# A nanobody against a Variovorax NTF2 family protein

The target is a nuclear transport factor 2 family protein from Variovorax: MLPVHVVQRQFEAYNAHDLSAFLETYAENAELYRAPSTEPVASGKAAISELYATKVFAVKSHRAELLSRMVCGTKVVDHERVFGLRERPFEVVAVYHMANGLIERVWIFPEE

The starting binder is a nanobody: QVQLVETGGGLVQAGGSLRLSCAASGSTDIIRTVGWFRQAPGKEREFVATIISISGSTYYADSVKGRFTISRDNGKNMVYLQMHSLKPEDTAIYYCAAATVITVDRIRLYKYWGQGTQVTVSS

Here is the predicted structure of the unmutated complex.
């Protein structure tokens, strides 16, 4: 499966409020980073599950809009607008690294 | 700035039970994960169990599932490891550890460590 198709499945699961389908796109050893930190915010699929369950999927109104996407080899870069998690929508850039057909690394670059 | 102190180790016969305690003090509000690890003589330190602060979710090494239970007392900064059906291969120094990020078994992410408490299981 192409990297872009995996990231698109993750995006669709996010907006469908389907945590199980969302997590199926992640490798067991996946790590999530918030730039510029070099330490993960969550390390391992179980940790990513805990983070998203409590911070995102618990919020009934959460959704994201895909503003633009770039693909470079095993990387997919999504510019998104995120709704529901704060009082006002905000934008992020997410960089996904694919390995063995799954998301192995995510770097979140906040708007500011 | 976080200190962890383990208690409750000792000598027990196979099939017996022990309860380990981990008291956290200092800047405990930064703790996101507490885990138990163990190190048998001549072996590397290995994951035993983890509890996630925000959710209370628990995770276990396959070798201890069904026999060990990690739990916490929210009001007292205490984490416990209840061990049942102990086997000689459970003999080890048991360490309480804490991380400031969410993790399960990634030992390198556990920044704070207790001194360890000896558990010895005789046959």
């Amino acid at each position: 499966m192409l990297p872009v198709h995996v990231v698109q499945r993750q995006f669709e699961a996010y907006n469908a409020h389907d945590l199980s389908a969302f997590l199926e796109t992640y490798a067991e050893n996946a790590e999530l980073y918030r730039a510029p930190s070099t330490e993960p915010v969550a390390s391992g699929k179980a940790a990513i599950s805990e983070l998203y369950a409590t911070k995102v999927f618990a919020v009934k109104s959460h959704r994201a809009e895909l503003l633009s996407r770039m693909v470079c080899g095993t990387k997919v870069v999504d510019h998104e607008r995120v709704f529901g998690l704060r009082e006002r929508p905000f934008e992020v850039v997410a960089v996904y690294h694919m390995a063995n057909g799954l998301i192995e690394r995510v770097w979140i670059f906040p708007e500011e | 700035q976080v200190q962890l102190v383990e208690t409750g180790g000792g000598l027990v016969q196979a099939g017996g039970s022990l309860r380990l305690s981990c008291a956290a003090s200092g800047s405990t509000d930064i703790i996101r994960t507490v885990g138990w690890f163990r190190q048998a003589p001549g072996k590397e330190r290995e994951f035993v169990a983890t509890i996630i602060s925000i959710s209370g979710s628990t995770y276990y090494a396959d070798s201890v599932k069904g026999r060990f239970t990690i739990s916490r007392d929210n009001g007292k900064n205490m984490v416990y490891l209840q061990m049942h059906s102990l086997k000689p291969e459970d003999t080890a120094i048991y360490y309480c550890a804490a991380a400031t990020v969410i993790t399960v078994d990634r030992i390198r992410l556990y920044k704070y460590w207790g001194q360890g408490t000896q558990v010895t299981v005789s046959s």

The site combines helical target residues A46, A47, E50, L51, T54 and K55, strand residues E31, V41, A42 and S43, and loop residues E39 and P40. The binder's CDR2 faces the helical part, while CDR3 spans helix, strands and loop. Numbering is sequential along each chain, without antibody-specific conventions.

All structures and binding changes here are computed, and none has been checked by measurement. Each mutant is built on, and compared with, the best design so far, called the baseline.

## CDR3 and CDR2 along the target helix

Binder I102 pairs its backbone with target S43 and rests against A47 and L51. If we introduce I102->R, does predicted binding go down?

Result: Yes, it drops. No reliable bound arrangement emerges, plausibly because a long, charged side chain suits this nonpolar patch poorly.

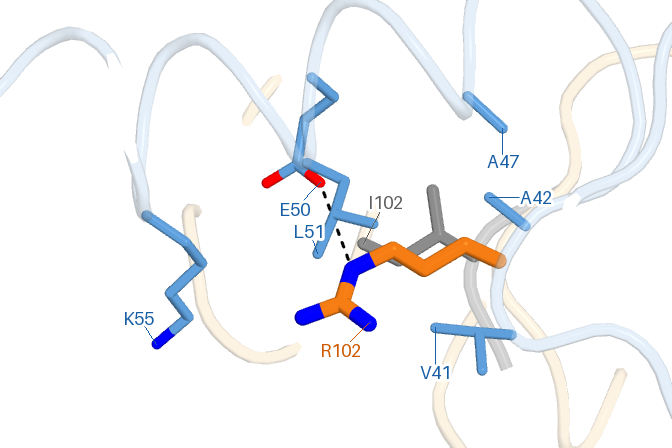
I102->R near target A47, E50 and L51, with the old side chain gray, the new one orange and target residues blue. Here and below, any dashes link polar atoms that lie close in one sampled model; a bond that most other predictions lack is treated as absent in the text.

In CDR2, I52 leans on target E50 and S57 hydrogen-bonds to it. Does I52->V/S57->D strengthen predicted binding?

Result: No, it gets weaker, and the binder's placement becomes uncertain. Aspartate may repel E50 and valine offers less packing surface, but the two effects cannot be separated.

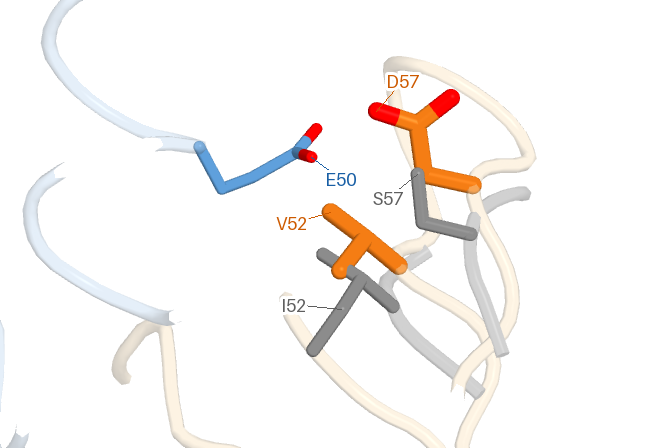
I52->V/S57->D beside target E50.

Binder S55 also hydrogen-bonds to target E50, near where I52 packs. Does I52->W/S55->G reduce the predicted affinity?

Result: Yes, it reduces it greatly, leaving no trustworthy model of the complex. The cause could be tryptophan's bulk, the missing serine hydroxyl, or both.

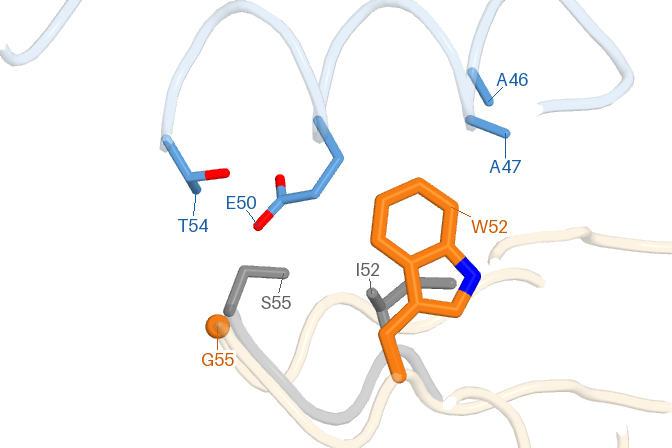
I52->W/S55->G with target A46, A47, E50 and T54.

Take binder S57 alone, with its hydrogen bond to target E50. Would we expect S57->N to bind less well than the baseline?

Result: No, comparable binding is expected, and the edit is not kept. Asparagine also hydrogen-bonds to E50 and lies against it, apparently exchanging one neutral donor for another.

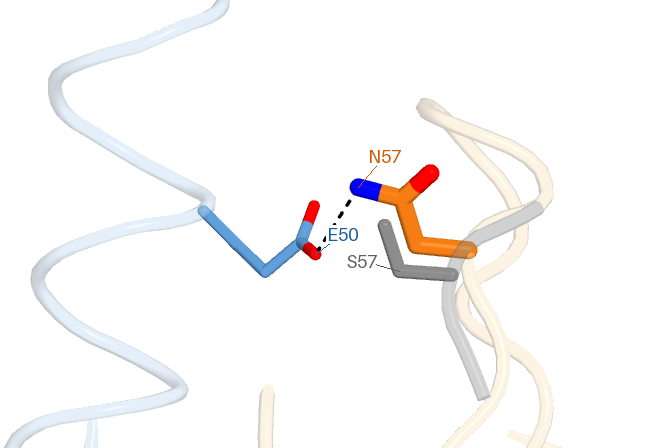
S57->N beside target E50.

In CDR3, T103 only grazes target S43 and A47. Would T103->E make predicted binding worse or better?

Result: Much worse, with no dependable docking. Even a light contact may leave little room for a longer side chain, and this acidic target may not welcome another negative charge.

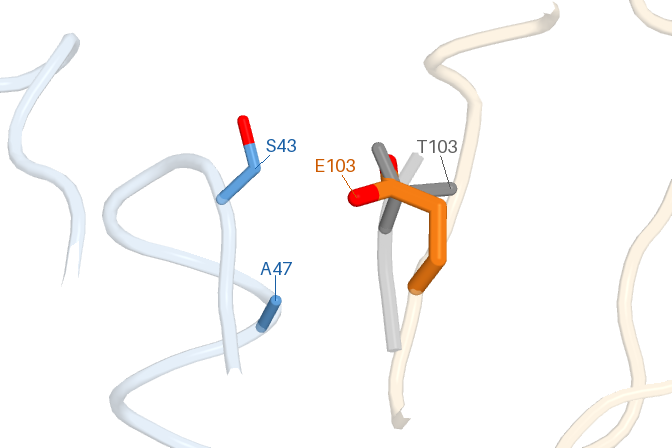
T103->E near target S43 and A47.

## Around target E50 and its nonpolar neighbors

Binder S55 and S57 both offer hydroxyls to target E50. Following S55->W/S57->M, how does predicted binding compare with the baseline?

Result: It is far weaker, and the complex is poorly defined. Both hydroxyls give way to bulky, largely nonpolar groups, probably leaving the carboxylate short of partners.

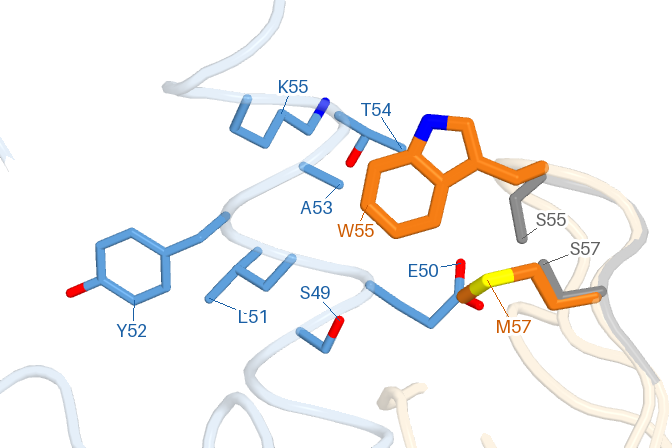
S55->W/S57->M laid onto the baseline's pose, near target E50, T54 and K55.

Return to binder I102, which covers target A47 and L51 and bonds to S43 through its backbone. If we introduce I102->G, does predicted binding fall?

Result: Yes, it falls, and the binder finds no convincing position. Glycine still has the backbone groups, so the side chain's packing, or its restraint on the loop, seems to matter.

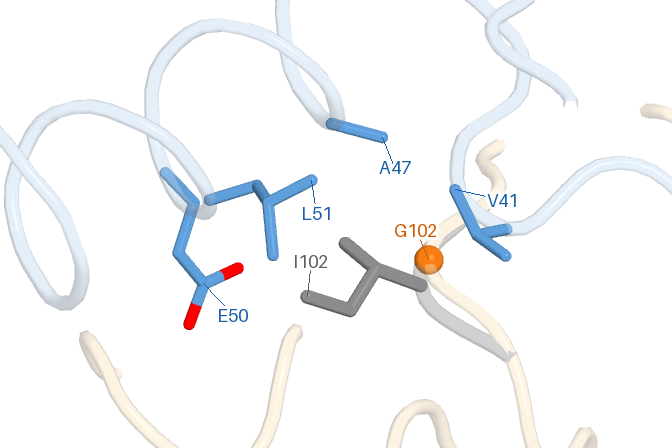
I102->G with target V41, A47, E50 and L51.

Now consider binder S55 alone, hydrogen-bonded to target E50. Does S55->Y strengthen binding in the model?

Result: No, modelled binding gets much weaker, and the pose is in doubt. Tyrosine has a hydroxyl too, but holds it far from the backbone; a short reach is probably what suits this spot.

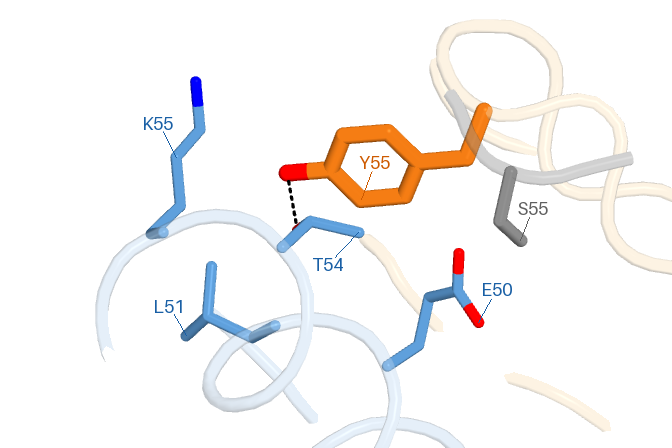
S55->Y near target E50, L51, T54 and K55.

Binder Y59 lies against target A46 and hydrogen-bonds to E50. Does Y59->I reduce the computed affinity?

Result: Yes, it reduces it, and the interface cannot be placed reliably. Isoleucine lacks both the ring and the hydroxyl, and either loss could matter.

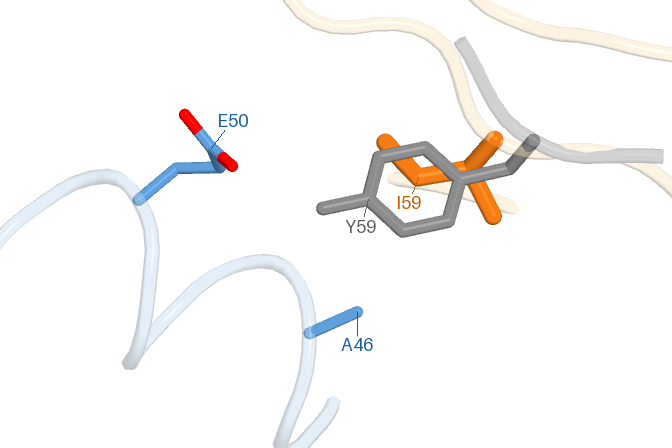
Y59->I near target A46 and E50.

Binder S55 bonds to target E50, while I102 meets S43, A47 and L51. Would we expect S55->M/I102->D to bind less well than the baseline?

Result: Yes, far weaker binding is expected, with no clear bound structure. The pair puts a nonpolar group at a polar contact and a charge at a nonpolar one, and both may contribute.

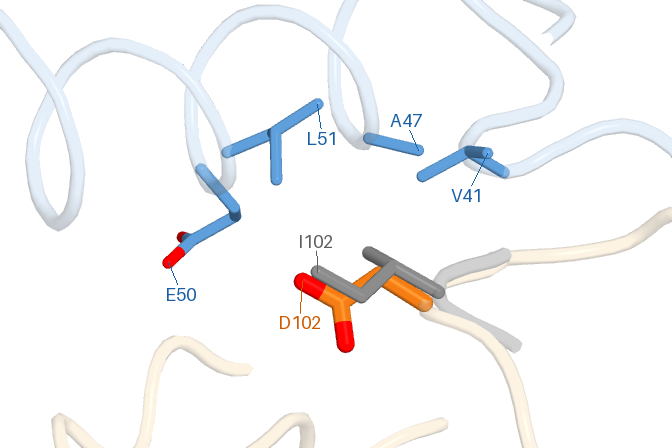
I102->D near target A47, E50 and L51, with the mutant laid onto the baseline's pose.

Binder S57 still has its hydrogen bond to target E50. Would S57->G make predicted binding worse or better?

Result: Much better, and this mutant becomes the baseline. G57 hardly reaches E50, but binder I54 now packs against target L51, and I102 against A42. Glycine may let CDR2 settle in a way that serine and asparagine do not, outweighing the lost bond.

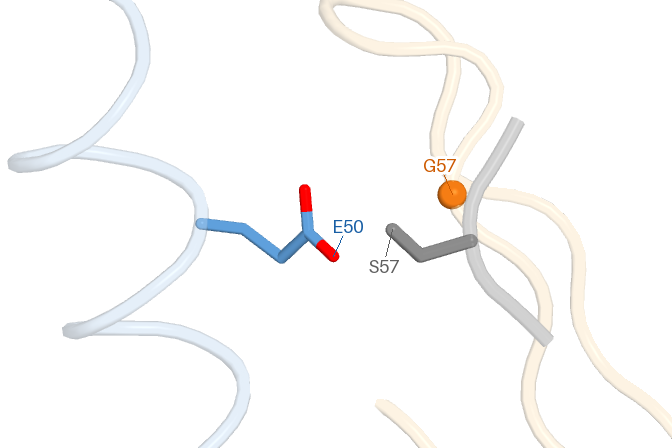
S57->G beside target E50.

In CDR1, R32 has no persistent target contact, while I52 in CDR2 leans on target E50. Following R32->K/I52->F, how does predicted binding compare with the baseline?

Result: It is stronger, and both edits carry forward. F52 covers target A46 as well as E50. Binder S55 adds a hydrogen bond to E50 involving backbone, V101 reaches V41, and I102 reaches E50; meanwhile I54 leaves L51 and Y59 leaves E50. The ring's wider coverage is a plausible cause, since K32 makes no lasting contact, but neither edit is tested alone.

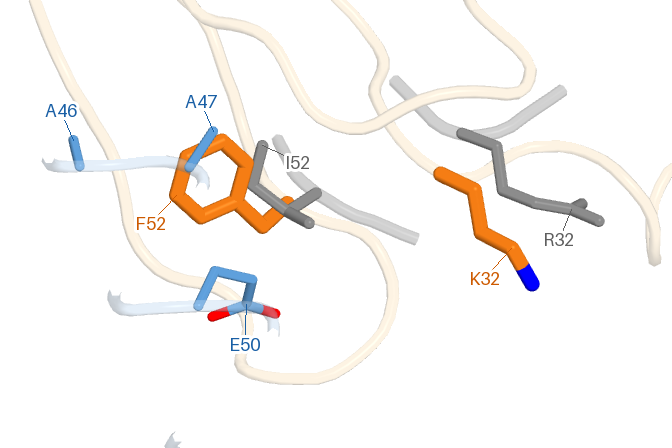
R32->K/I52->F, with target A46, A47 and E50.

## The strand edge, the loop and the adjoining helix

Binder I102 now pairs its backbone with target V41 and S43 and packs against A42, A47, E50 and L51. V104 just brushes S43 and A46. If we introduce I102->W/V104->S, does predicted binding go down?

Result: Yes, sharply. W102 keeps those contacts and also packs against V41 and K55, binder F52 reaches A47, and S104 brushes only S43. The contacts do not explain the drop; touching more of the target need not mean fitting it better.

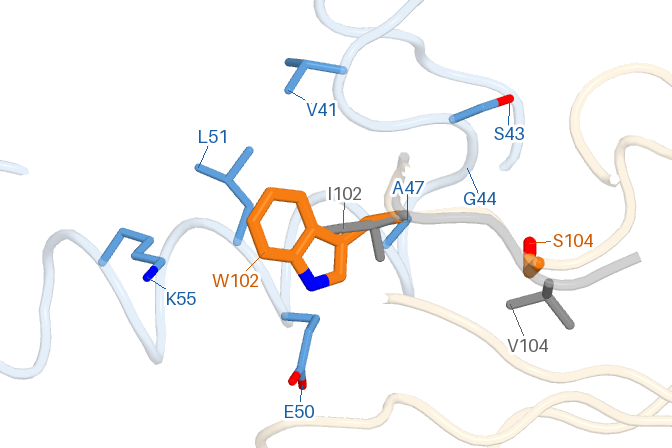
I102->W/V104->S with target V41, S43, A47, L51 and K55.

Consider binder I102 alone, in that same niche between the target's strand and helix. Does I102->M strengthen predicted binding?

Result: No, it weakens. Methionine keeps the backbone pairing but misses target A47. Binder F52 shifts from A46 to A47, S55 loses its backbone-mediated bond to E50, and V101 leaves V41. Although I54 gains K55 and Y59 bonds to E50 again, branched isoleucine seems the better fit.

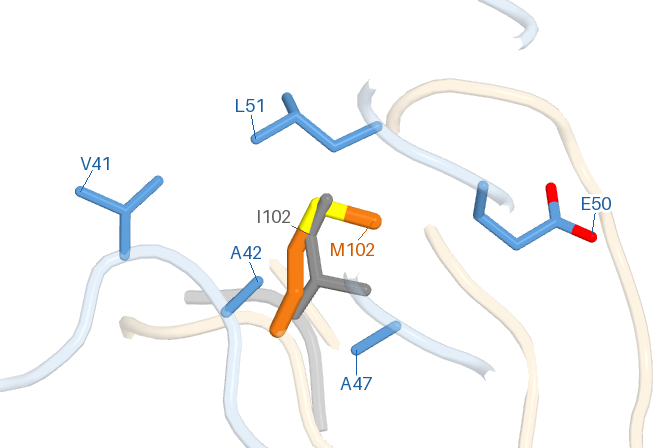
I102->M with target V41, A42, A47, E50 and L51.

Binder S55 holds target E50 through both side-chain and backbone hydrogen bonding, and V101 rests on P40 and V41. Does S55->G/V101->I reduce the predicted affinity?

Result: Yes, greatly. Binder G55, G56 and G57 all bond to E50 through backbone, but the hydroxyl is gone and I101 packs only against P40. Binder F52 also leaves A46, I102 leaves E50, and L109 leaves P40. Backbone bonds may be a poor substitute for serine, or I101 may displace CDR3.

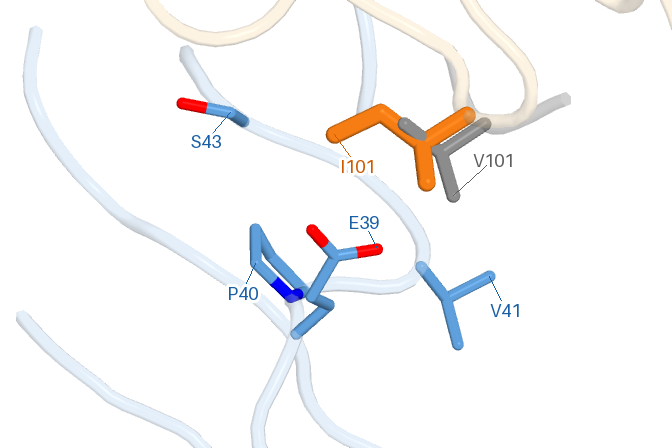
V101->I near target E39, P40, V41 and S43.

Binder I54 sits against target T54, and V104 skims S43 and A46. Would we expect I54->H/V104->W to bind less well than the baseline?

Result: Yes, much weaker binding is expected, and the docking is unreliable. Histidine makes a nonpolar contact more polar and tryptophan may crowd the interface edge; either could be responsible.

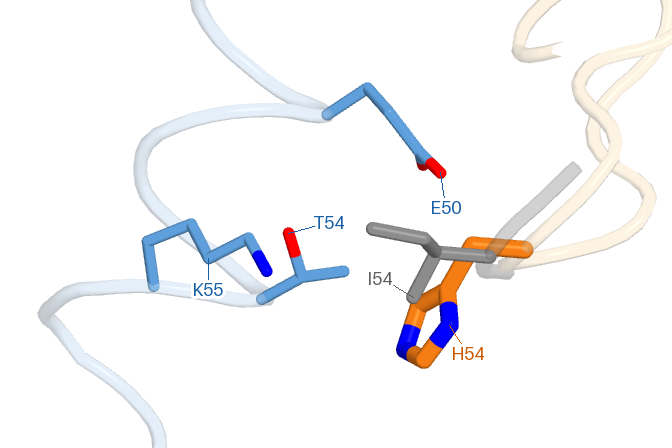
I54->H near target E50, T54 and K55.

Binder F52 covers target A46 and E50. Would F52->N make predicted binding worse or better?

Result: Far worse, without a credible bound pose. Asparagine could in principle bond to E50, but this position appears to need nonpolar surface against the helix.

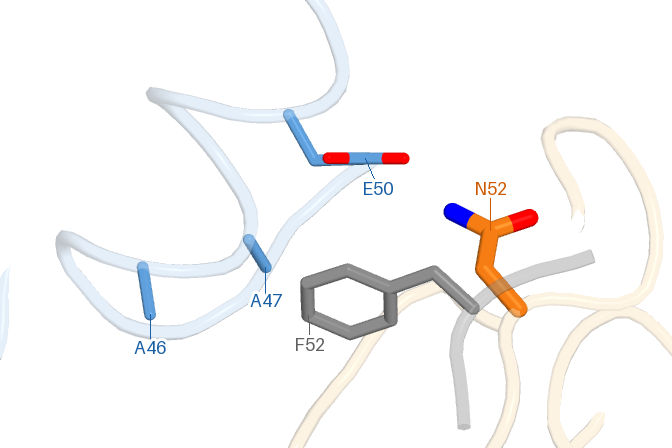
F52->N near target A46, A47 and E50.

Binder I102 bridges the target's strand and helix, and L109 rests on P40. Following I102->M/L109->M, how does predicted binding compare with the baseline?

Result: It is far weaker. M102 again misses target A47, while M109 touches P40 and S43. Binder T103 gains a bond to the S43 backbone and Y59 to E50, but F52 slides from A46 to A47, I54 leaves T54, and S55 loses its backbone-mediated bond. The drop exceeds that of I102->M alone, suggesting that L109->M adds a cost here.

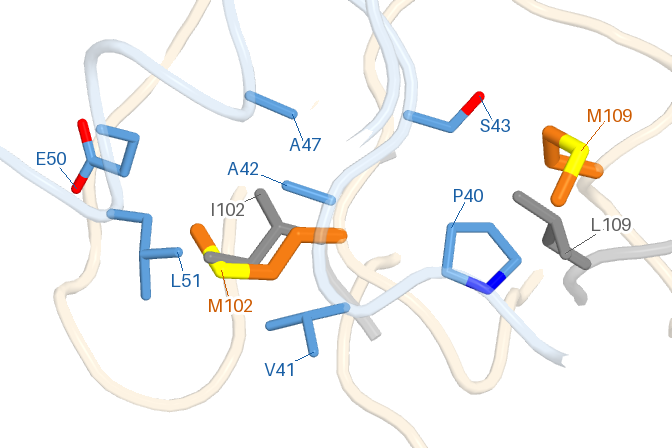
I102->M/L109->M with target P40, S43, A47 and L51.

In CDR1, T28 makes no lasting target contact, while V101 in CDR3 packs against target P40 and V41. If we introduce T28->I/V101->A, does predicted binding go down?

Result: No, it goes up, and both edits are kept. I28 has no persistent contact either, and A101 only grazes P40 and V41. A smaller residue might ease CDR3 against the strand, but the contacts give no clear explanation and neither edit is isolated.

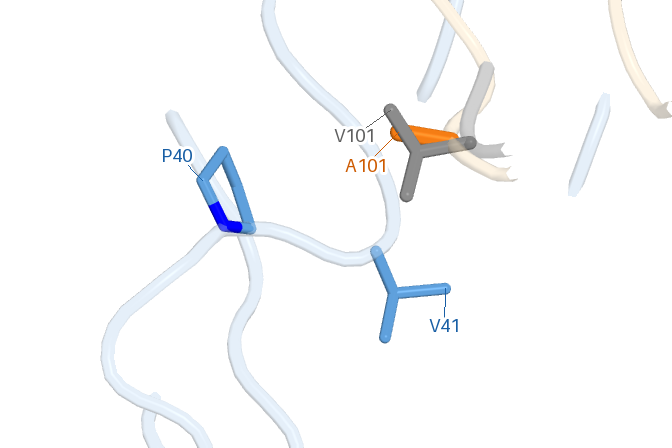
V101->A near target P40 and V41.

## The assembled interface

The best design carries T28->I/R32->K/I52->F/S57->G/V101->A and is predicted to bind far better than the start, with a confidently modelled interface.

Its sequence is: QVQLVETGGGLVQAGGSLRLSCAASGSIDIIKTVGWFRQAPGKEREFVATIFSISGGTYYADSVKGRFTISRDNGKNMVYLQMHSLKPEDTAIYYCAAATAITVDRIRLYKYWGQGTQVTVSS

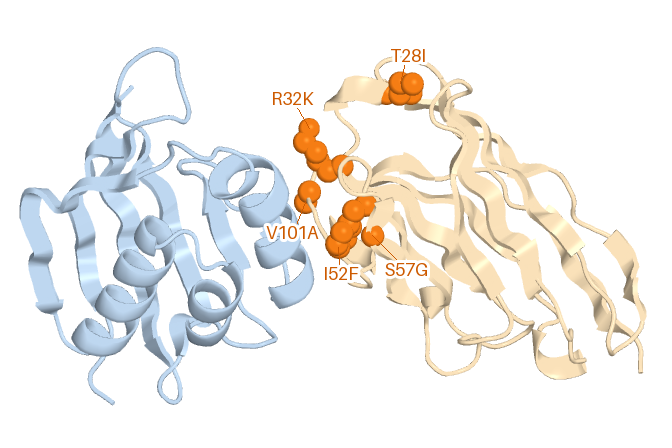
The final complex, with the target pale blue, the binder pale orange and side chains that differ from the start as orange spheres.

## What this target wants from a binder

Along the target helix, the predictions favor nonpolar cover around a compact polar contact. Binder F52 lies over A46 and E50, Y59 over A46, and I54 against T54, while S55 hydrogen-bonds to E50. Every mutant replacing S55 is predicted to bind far worse, though only tyrosine is tried alone. At binder position 57, glycine is favored over serine or asparagine and gives the clearest gain from a single edit.

Between strand and helix, the predictions favor isoleucine at binder position 102, pairing its backbone with target V41 and S43 and packing against A42, A47, E50 and L51. Nearby, L109 covers target P40, and alanine at 101 is favored at least alongside I28. Binder R106 and K111 form salt bridges with target E31 and E39. Neither is tested by an edit, and E31 initially pairs with R108, so the exact partner is less certain.

The predictions argue against charge, glycine or methionine at binder position 102, glutamate at 103, bulk at 55, asparagine at 52 and isoleucine at 59. They favor side chains that fit the local shape and polarity over those that simply add contacts.